# Exploring a minibinder against a putative tail fiber protein

The target is the putative tail fiber protein gp53-like C-terminal domain-containing protein from Enterobacterales.

Target sequence: MPFARYFCIFINVGLGETIDKASGAMQKSANGSDISDVSAFRNALQLGTAATRDVGADNASKLLDLDSFRSMMSGNGYIYIPCIATTGNPVQLMLQWGTVATQKGVDAGYALPFAFPYAGLFATGNRGTSGYNAAMNVRIASRTHISIQNWSPSGEGTEDCCFIALGY

Starting minibinder sequence: NKPEEDMSPKELFAHRLAEARAAGDFSPNIVHGIAAIALQAPFASPEQKRQARALDDRLFELMQSENYDPEEAERILAQMEAVLNR

The two are predicted to dock like this:
């Protein structure tokens, strides 16, 4: 039967407005795909901009989650902190920490526990053993190494230097 | 050829992997720095992201093992390179 015959019957019994409302309603079978203007629908629900953003740390327009802050919480450990460079590009600041057994009376390079992916920026540290006061001069050498001058008198064995290093 | 600052994440990953191969150095700290490039790279698809993260989970387990195998770490990094190149 043509749809027009059923439509005329409904008008004759005063159901014309009901037909219009049923046709304009969201249909269960469409599961939301019959929303004609999705942006207007989101706005009517008073949803914020978070409703349309992806999750991740690889683009400035994305939202961060806990997985975006990768870390290793141990004696030698690190955290990556998602950032935006002045260019507008995403970058991950890496904060790492640890303990290095340093040669007494020597200024030497030591491998970082975790190589920076791109570059080292800054390092600081102190002697990690109680007992006496010996200065440790600490600085970045490269993305893979930290330089430590141990001011202890020369001798056998090592002394721990506790450090913090920043890079990316 | 290119300075590192001008390299894409794919190019820098390949460069770091080549450096490690030339040095014969796949120690855990070096492997960490290379794998981090892959994890930070933008991926075109959710499948590529899952694959890279699964490979990093395998690296993490390997680095925590008593019998670290640098040849297995190199193989996992090569698989990460394949994911980046899809």
């Amino acid at each position: 039967m043509p749809f027009a015959r059923y439509f005329c019957i409904f008008i004759n019994v005063g159901l014309g407005e009901t037909i219009d409302k049923a046709s304009g309603a969201m249909q269960k079978s469409a599961n939301g795909s019959d929303i004609s203007d999705v942006s207007a629908f989101r706005n009517a629900l008073q949803l914020g901009t978070a409703a349309t953003r992806d999750v991740g740390a690889d683009n400035a327009s994305k939202l961060l989650d806990l997985d975006s802050f990768r870390s290793m919480m141990s004696g030698n450990g690190y955290i990556y902190i998602p950032c935006i460079a002045t260019t507008g590009n995403p970058v991950q600041l890496m904060l790492q920490w640890g303990t290095v057994a340093t040669q007494k009376g020597v200024d030497a390079g030591y491998a970082l526990p975790f190589a920076f992916p791109y570059a080292g920026l800054f390092a600081t540290g102190n002697r990690g053993t109680s007992g006496y006061n010996a200065a440790m001069n600490v600085r970045i050498a490269s993305r893979t190494h930290i330089s430590i001058q141990n001011w202890s008198p020369s001798g056998e064995g090592t002394e721990d230097c506790c450090f913090i290093a920043l890079g990316y | 050829n290119k300075p590192e600052e001008d390299m894409s994440p794919k190019e820098l990953f390949a460069h770091r992997l080549a450096e490690a191969r030339a040095a014969g150095d796949f120690s855990p700290n070096i492997v960490h720095g290379i794998a981090a490039i892959a994890l930070q790279a933008p991926f075109a698809s959710p499948e590529q992201k899952r694959q890279a993260r699964a490979l990093d989970d395998r690296l993490f387990e390997l680095m925590q093992s008593e019998n670290y195998d640098p040849e297995e770490a190199e193989r996992i990094l090569a698989q990460m390179e394949a994911v980046l190149n899809r």

All structures here are computed, so every effect on binding is a prediction rather than a measurement.

## Candidate 1

Q: What does Leu39Arg, in the binder's second helix, do?

A: It is computed to be roughly neutral, so the starting design remains the running best. Leucine rests against target Arg70. Arginine keeps that contact and adds a hydrogen bond to the backbone of target Asp67, while binder Asp57 and Phe60 also gain contacts. Placing a positive charge beside Arg70 may offset these gains.

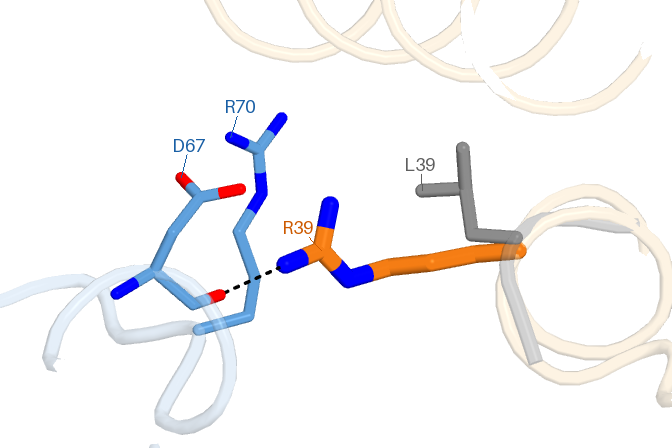
Leu39Arg is shown with the old side chain in gray, the new one in orange, and target Asp67 and Arg70 in blue. In every panel, a dashed line is a polar contact in that particular model; the description keeps to bonds found in a majority of the models.

## Candidate 2

Q: How does Leu39Ala+Ala41Leu fare, in the second helix and the following loop?

A: The pair is computed to be unfavorable and is dropped. The short alanine loses leucine's packing against target Arg70, while binder position 41 only grazes target Asp58 with either side chain. New contacts elsewhere apparently do not compensate, and neither mutation can be blamed alone.

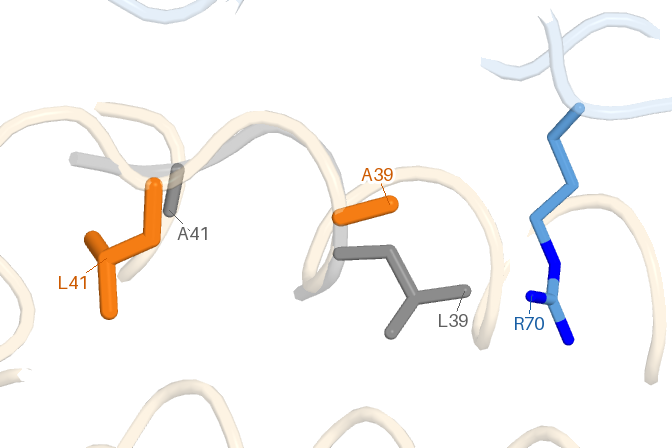
Leu39Ala+Ala41Leu is shown with target Arg70.

## Candidate 3

Q: What happens with Ile37Lys+Gln40His, both in the second helix?

A: This candidate is computed to be strongly unfavorable. Beforehand, binder Ile37 lightly touches target Pro117 and Tyr118, and binder Gln40 lies against target Gln92. The mutated binder cannot be placed reliably on the target, so there are no new contacts to explain the result.

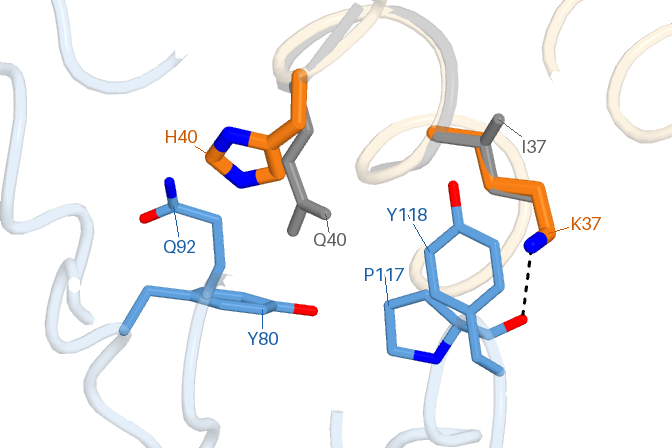
Ile37Lys+Gln40His is shown with target Tyr80, Gln92, Pro117 and Tyr118.

## Candidate 4

Q: What about Leu39Lys+Arg53His, in the second and third helices?

A: Together they are computed to be unfavorable. Lysine gives up leucine's packing against target Arg70 and forms a salt bridge with target Asp67, while histidine reduces binder Arg53's salt bridge with Asp67 to a hydrogen bond. That trade, or lysine's charge near Arg70, may outweigh a new salt bridge from binder Asp57 to Arg70.

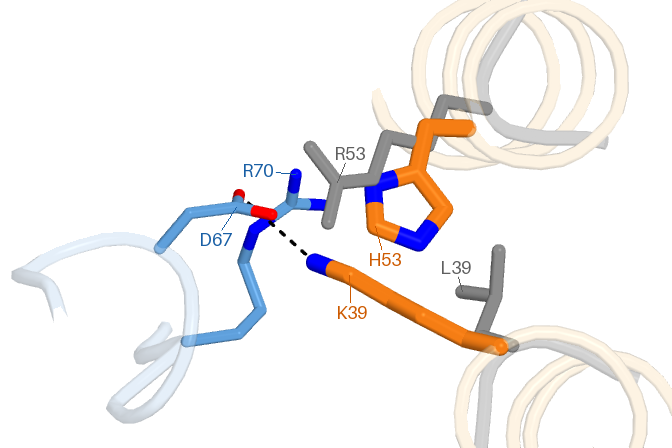
Leu39Lys+Arg53His is shown with target Asp67 and Arg70.

## Candidate 5

Q: How does the second helix respond to Leu39Ile?

A: The mutation is computed to be favorable, and this design becomes the running best. Both side chains are hydrophobic and sit against target Arg70. Isoleucine branches closer to the backbone and may fit differently, but the contacts do not explain the gain.

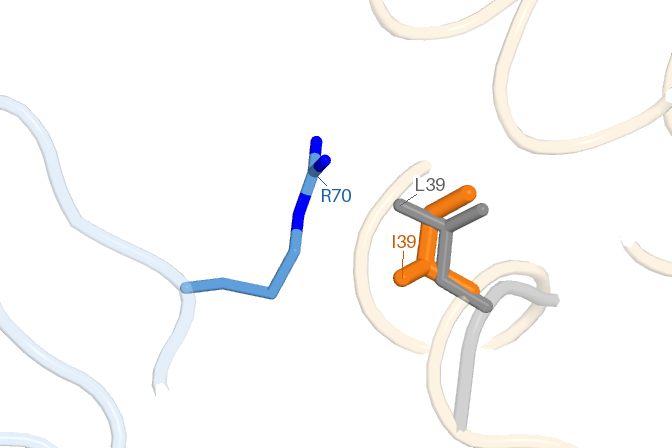
Leu39Ile is shown with target Arg70.

## Candidate 6

Q: What follows from Ile39Thr at the same position?

A: It is computed to be about neutral, and the running best keeps isoleucine. Threonine is similarly branched but smaller and polar, and makes no lasting target contact. Losing the packing against target Arg70 at little cost suggests that position 39 need not supply it.

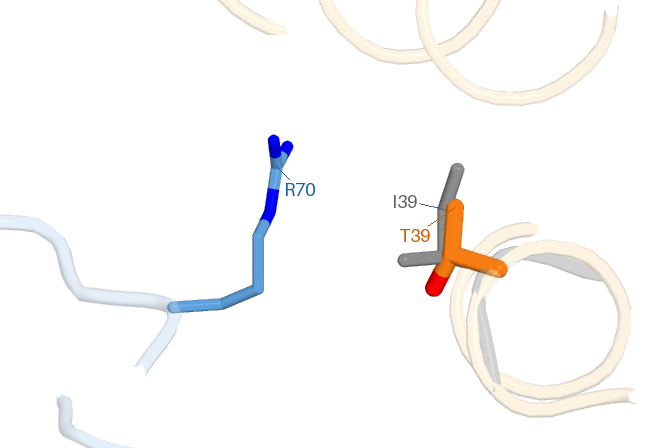
Ile39Thr is shown with target Arg70.

## Candidate 7

Q: What does Pro42Tyr do in the loop after the second helix?

A: The effect is computed to be strongly unfavorable. Proline nestles against target Asp58, whereas the larger tyrosine only brushes it. Proline also restricts the backbone, so replacing it may cost the loop a useful shape.

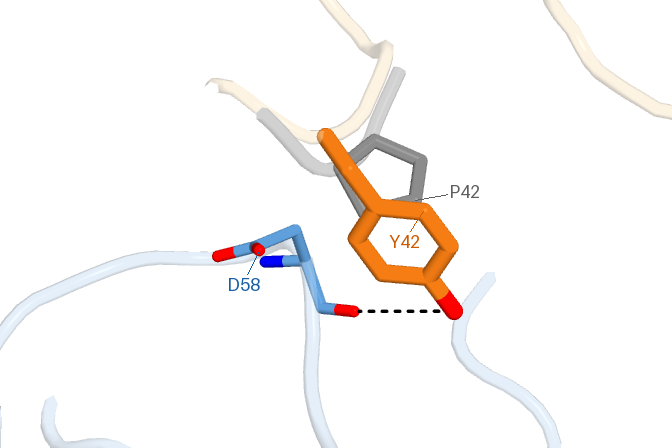
Pro42Tyr is shown with target Asp58.

## Candidate 8

Q: How does Asp57Ile, in the third helix, turn out?

A: It is computed to be unfavorable. Aspartate makes only glancing contact with target Arg70, and isoleucine holds no steady target contact. Because charges attract over a distance, the acidic side chain may help even without close packing.

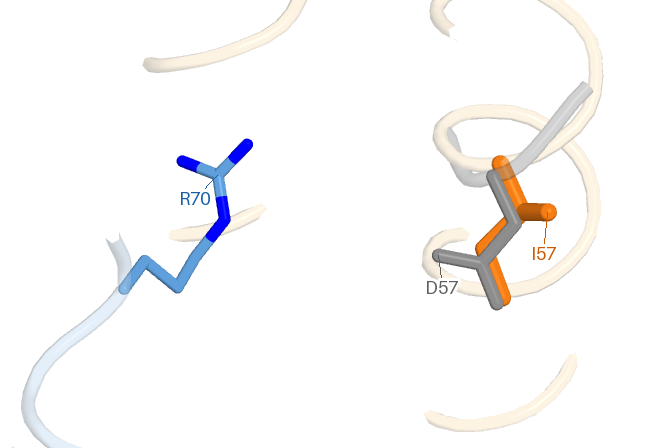
Asp57Ile is shown with target Arg70.

## Candidate 9

Q: What is the effect of Ile37Ala in the second helix?

A: Shortening this side chain is computed to be strongly unfavorable. Both residues merely skim target Pro117 and Tyr118, so the contacts leave the loss unexplained. Isoleucine's hydrophobic bulk may shield this patch from water or support the binder's own fold.

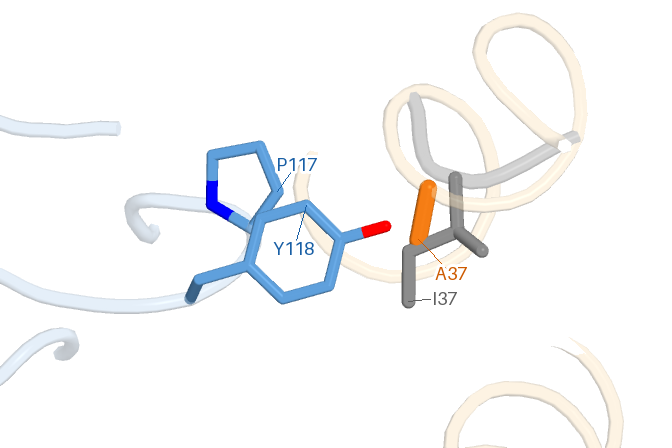
Ile37Ala is shown with target Pro117 and Tyr118.

## Candidate 10

Q: And Gly33Ala, one turn earlier in that helix?

A: The added methyl group is computed to be unfavorable. Glycine lightly touches target Ala115 and Pro117, while alanine presses against Ala115. Although alanine generally suits helices better, here it may keep the helix from settling close to the target loop.

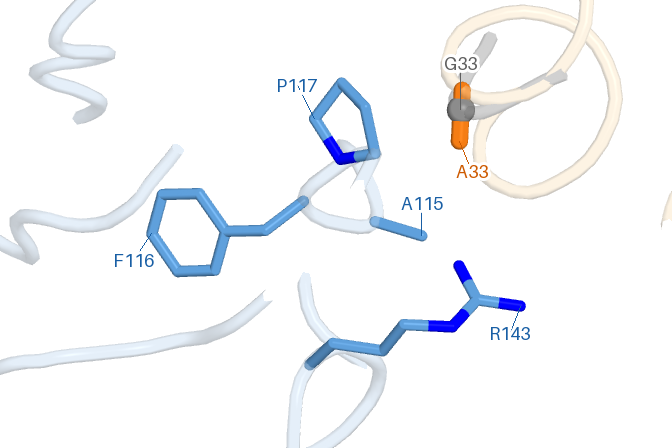
Gly33Ala is shown with target Ala115, Phe116, Pro117 and Arg143.

## Candidate 11

Q: What comes of Arg16Ile in the first helix?

A: This mutation is computed to be strongly unfavorable. Binder Arg16 hydrogen-bonds to the backbone of target Pro117 and lies against target Arg143 despite their like charges. Isoleucine retains the packing and removes the repulsion, but loses the hydrogen bond. That bond may matter more than the charge relief or the polar contacts gained by binder Glu4 and Arg53.

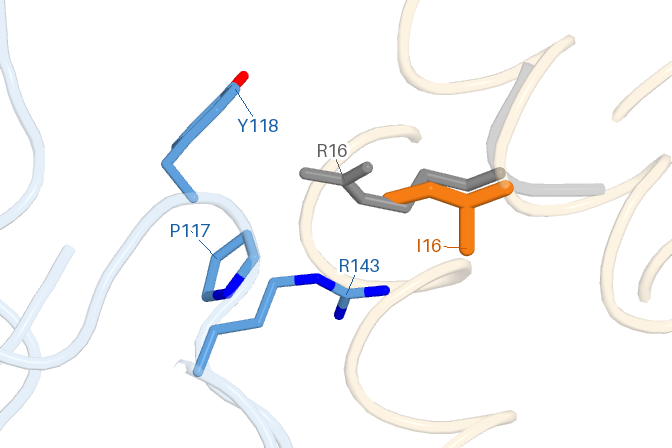
Arg16Ile is shown with target Pro117, Tyr118 and Arg143.

## Candidate 12

Q: How does Leu12Ile+Ile39Arg fare, in the first and second helices?

A: The pair is computed to be favorable, and both mutations enter the running best. Binder Ile12 rests against target Tyr118, as leucine does. Binder Arg39 keeps the packing against target Arg70, despite the like charge, and adds a salt bridge to target Asp67. Binder Ile37, Phe60 and Gln64 also gain packing against target Tyr118, Arg70 and Met72, respectively.

This design differs from the neutral candidate 1 only at position 12. That suggests Ile12 contributes when Arg39 is present, perhaps by adjusting how the helices sit.

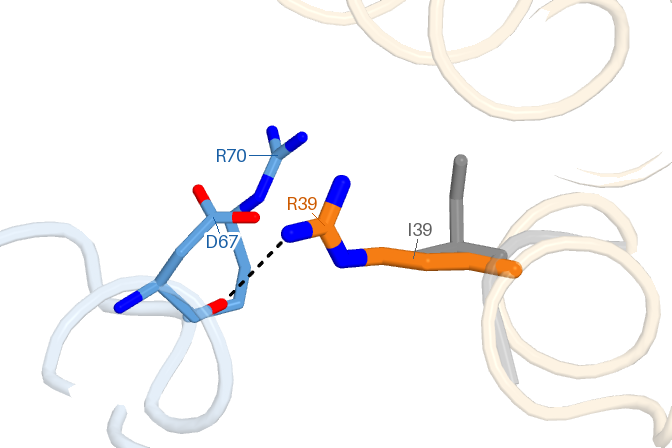
Ile39Arg is shown with target Asp67 and Arg70.

## Candidate 13

Q: What does Glu4Lys+Arg39Lys do, in the opening loop and second helix?

A: The combination is computed to be strongly unfavorable. Binder position 4 reverses its charge and loses a faint contact with target Tyr118. Binder Lys39 stays against target Arg70 but lacks the salt bridge to target Asp67, which may leave the repulsion uncompensated. Either mutation could be responsible.

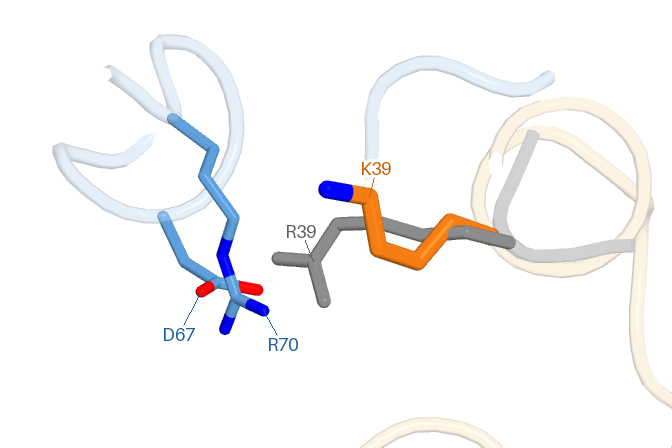
Arg39Lys is shown with target Asp67 and Arg70.

## Candidate 14

Q: What happens with Arg16Met in the first helix?

A: Methionine is computed to be strongly unfavorable, and no dependable arrangement of the complex emerges. Its side chain is long but cannot donate arginine's hydrogen bond to the backbone of target Pro117. Together with Arg16Ile, this suggests that hydrophobic packing is not enough here.

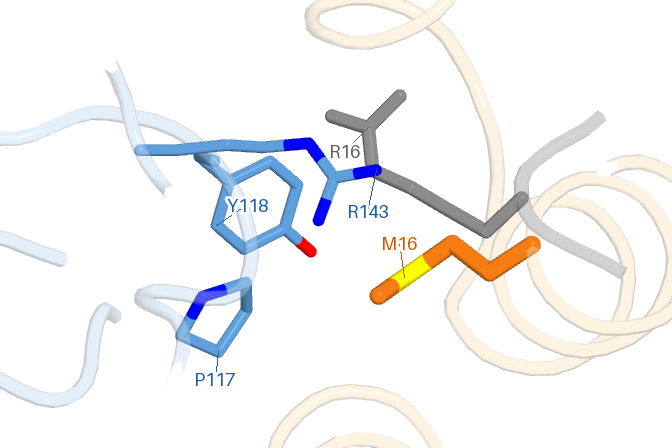
Arg16Met is shown with target Pro117, Tyr118 and Arg143.

## Candidate 15

Q: How does the loop after the second helix take Ala41Gln+Phe43Leu?

A: These mutations are computed to be strongly unfavorable and are not kept. Neither original residue steadily contacts the target, and both replacements just reach target Asp58. Elsewhere, binder Asn29 loses its hydrogen bond to target Leu112, binder Ala36 its packing against target Pro117, and binder Arg39 its salt bridge to target Asp67. The loop may therefore help position the whole second helix.

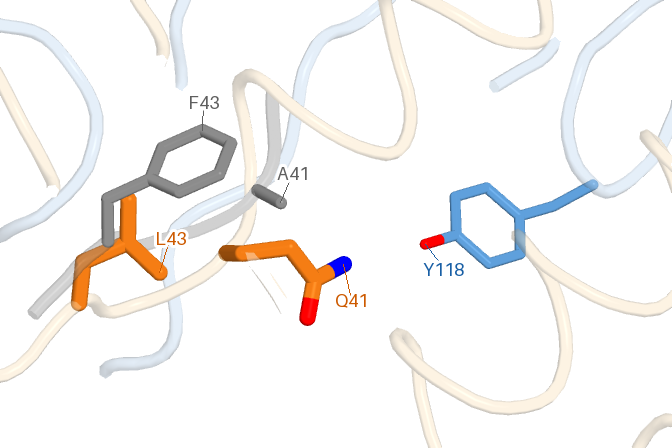
Ala41Gln+Phe43Leu is shown with target Tyr118.

## The overall best design

The best design is candidate 12, which carries Leu12Ile+Leu39Arg relative to the start and is computed to be far more favorable than that design.

Final sequence: NKPEEDMSPKEIFAHRLAEARAAGDFSPNIVHGIAAIARQAPFASPEQKRQARALDDRLFELMQSENYDPEEAERILAQMEAVLNR

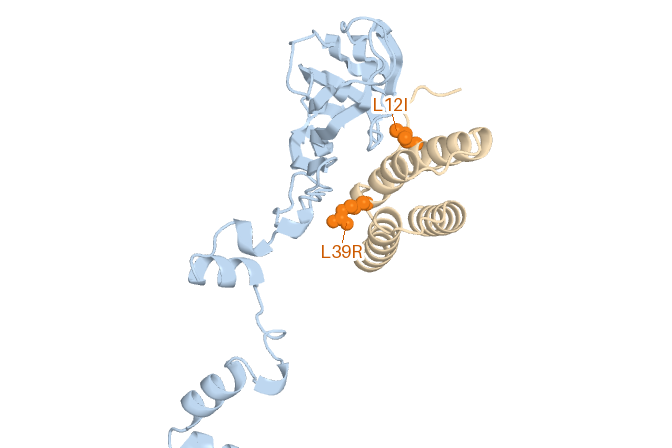
The final complex is shown with the target in pale blue, the binder in pale orange, and the Leu12Ile+Leu39Arg side chains as orange spheres.

Q: What does this target want from a binder?

A: The predictions favor a second helix lying close against the target. Binder Asn29 hydrogen-bonds to the target backbone at Leu112 and Ala115, binder His32 sits among target Tyr78, Tyr80, Met94 and Phe114, and binder Ala36 and Gln40 meet target Pro117 and Gln92. None of these four is varied alone. Nearby, the binder does best with tiny Gly33, hydrophobic Ile12 and Ile37, and the hydrogen-bond donor Arg16.

The favored design also pairs opposite charges: binder Arg39 and Arg53 with target Asp67, binder Asp56 and Asp57 with target Arg70, and binder Glu19 with target Arg143. Binder Phe60 and Gln64 add packing against target Met72. Position 39 also accepts isoleucine or threonine, though both candidates with lysine there fare worse.

The predictions argue against enlarging the binder's Gly33, shrinking Ile37, making Arg16 or Asp57 hydrophobic, or disturbing the loop around Pro42.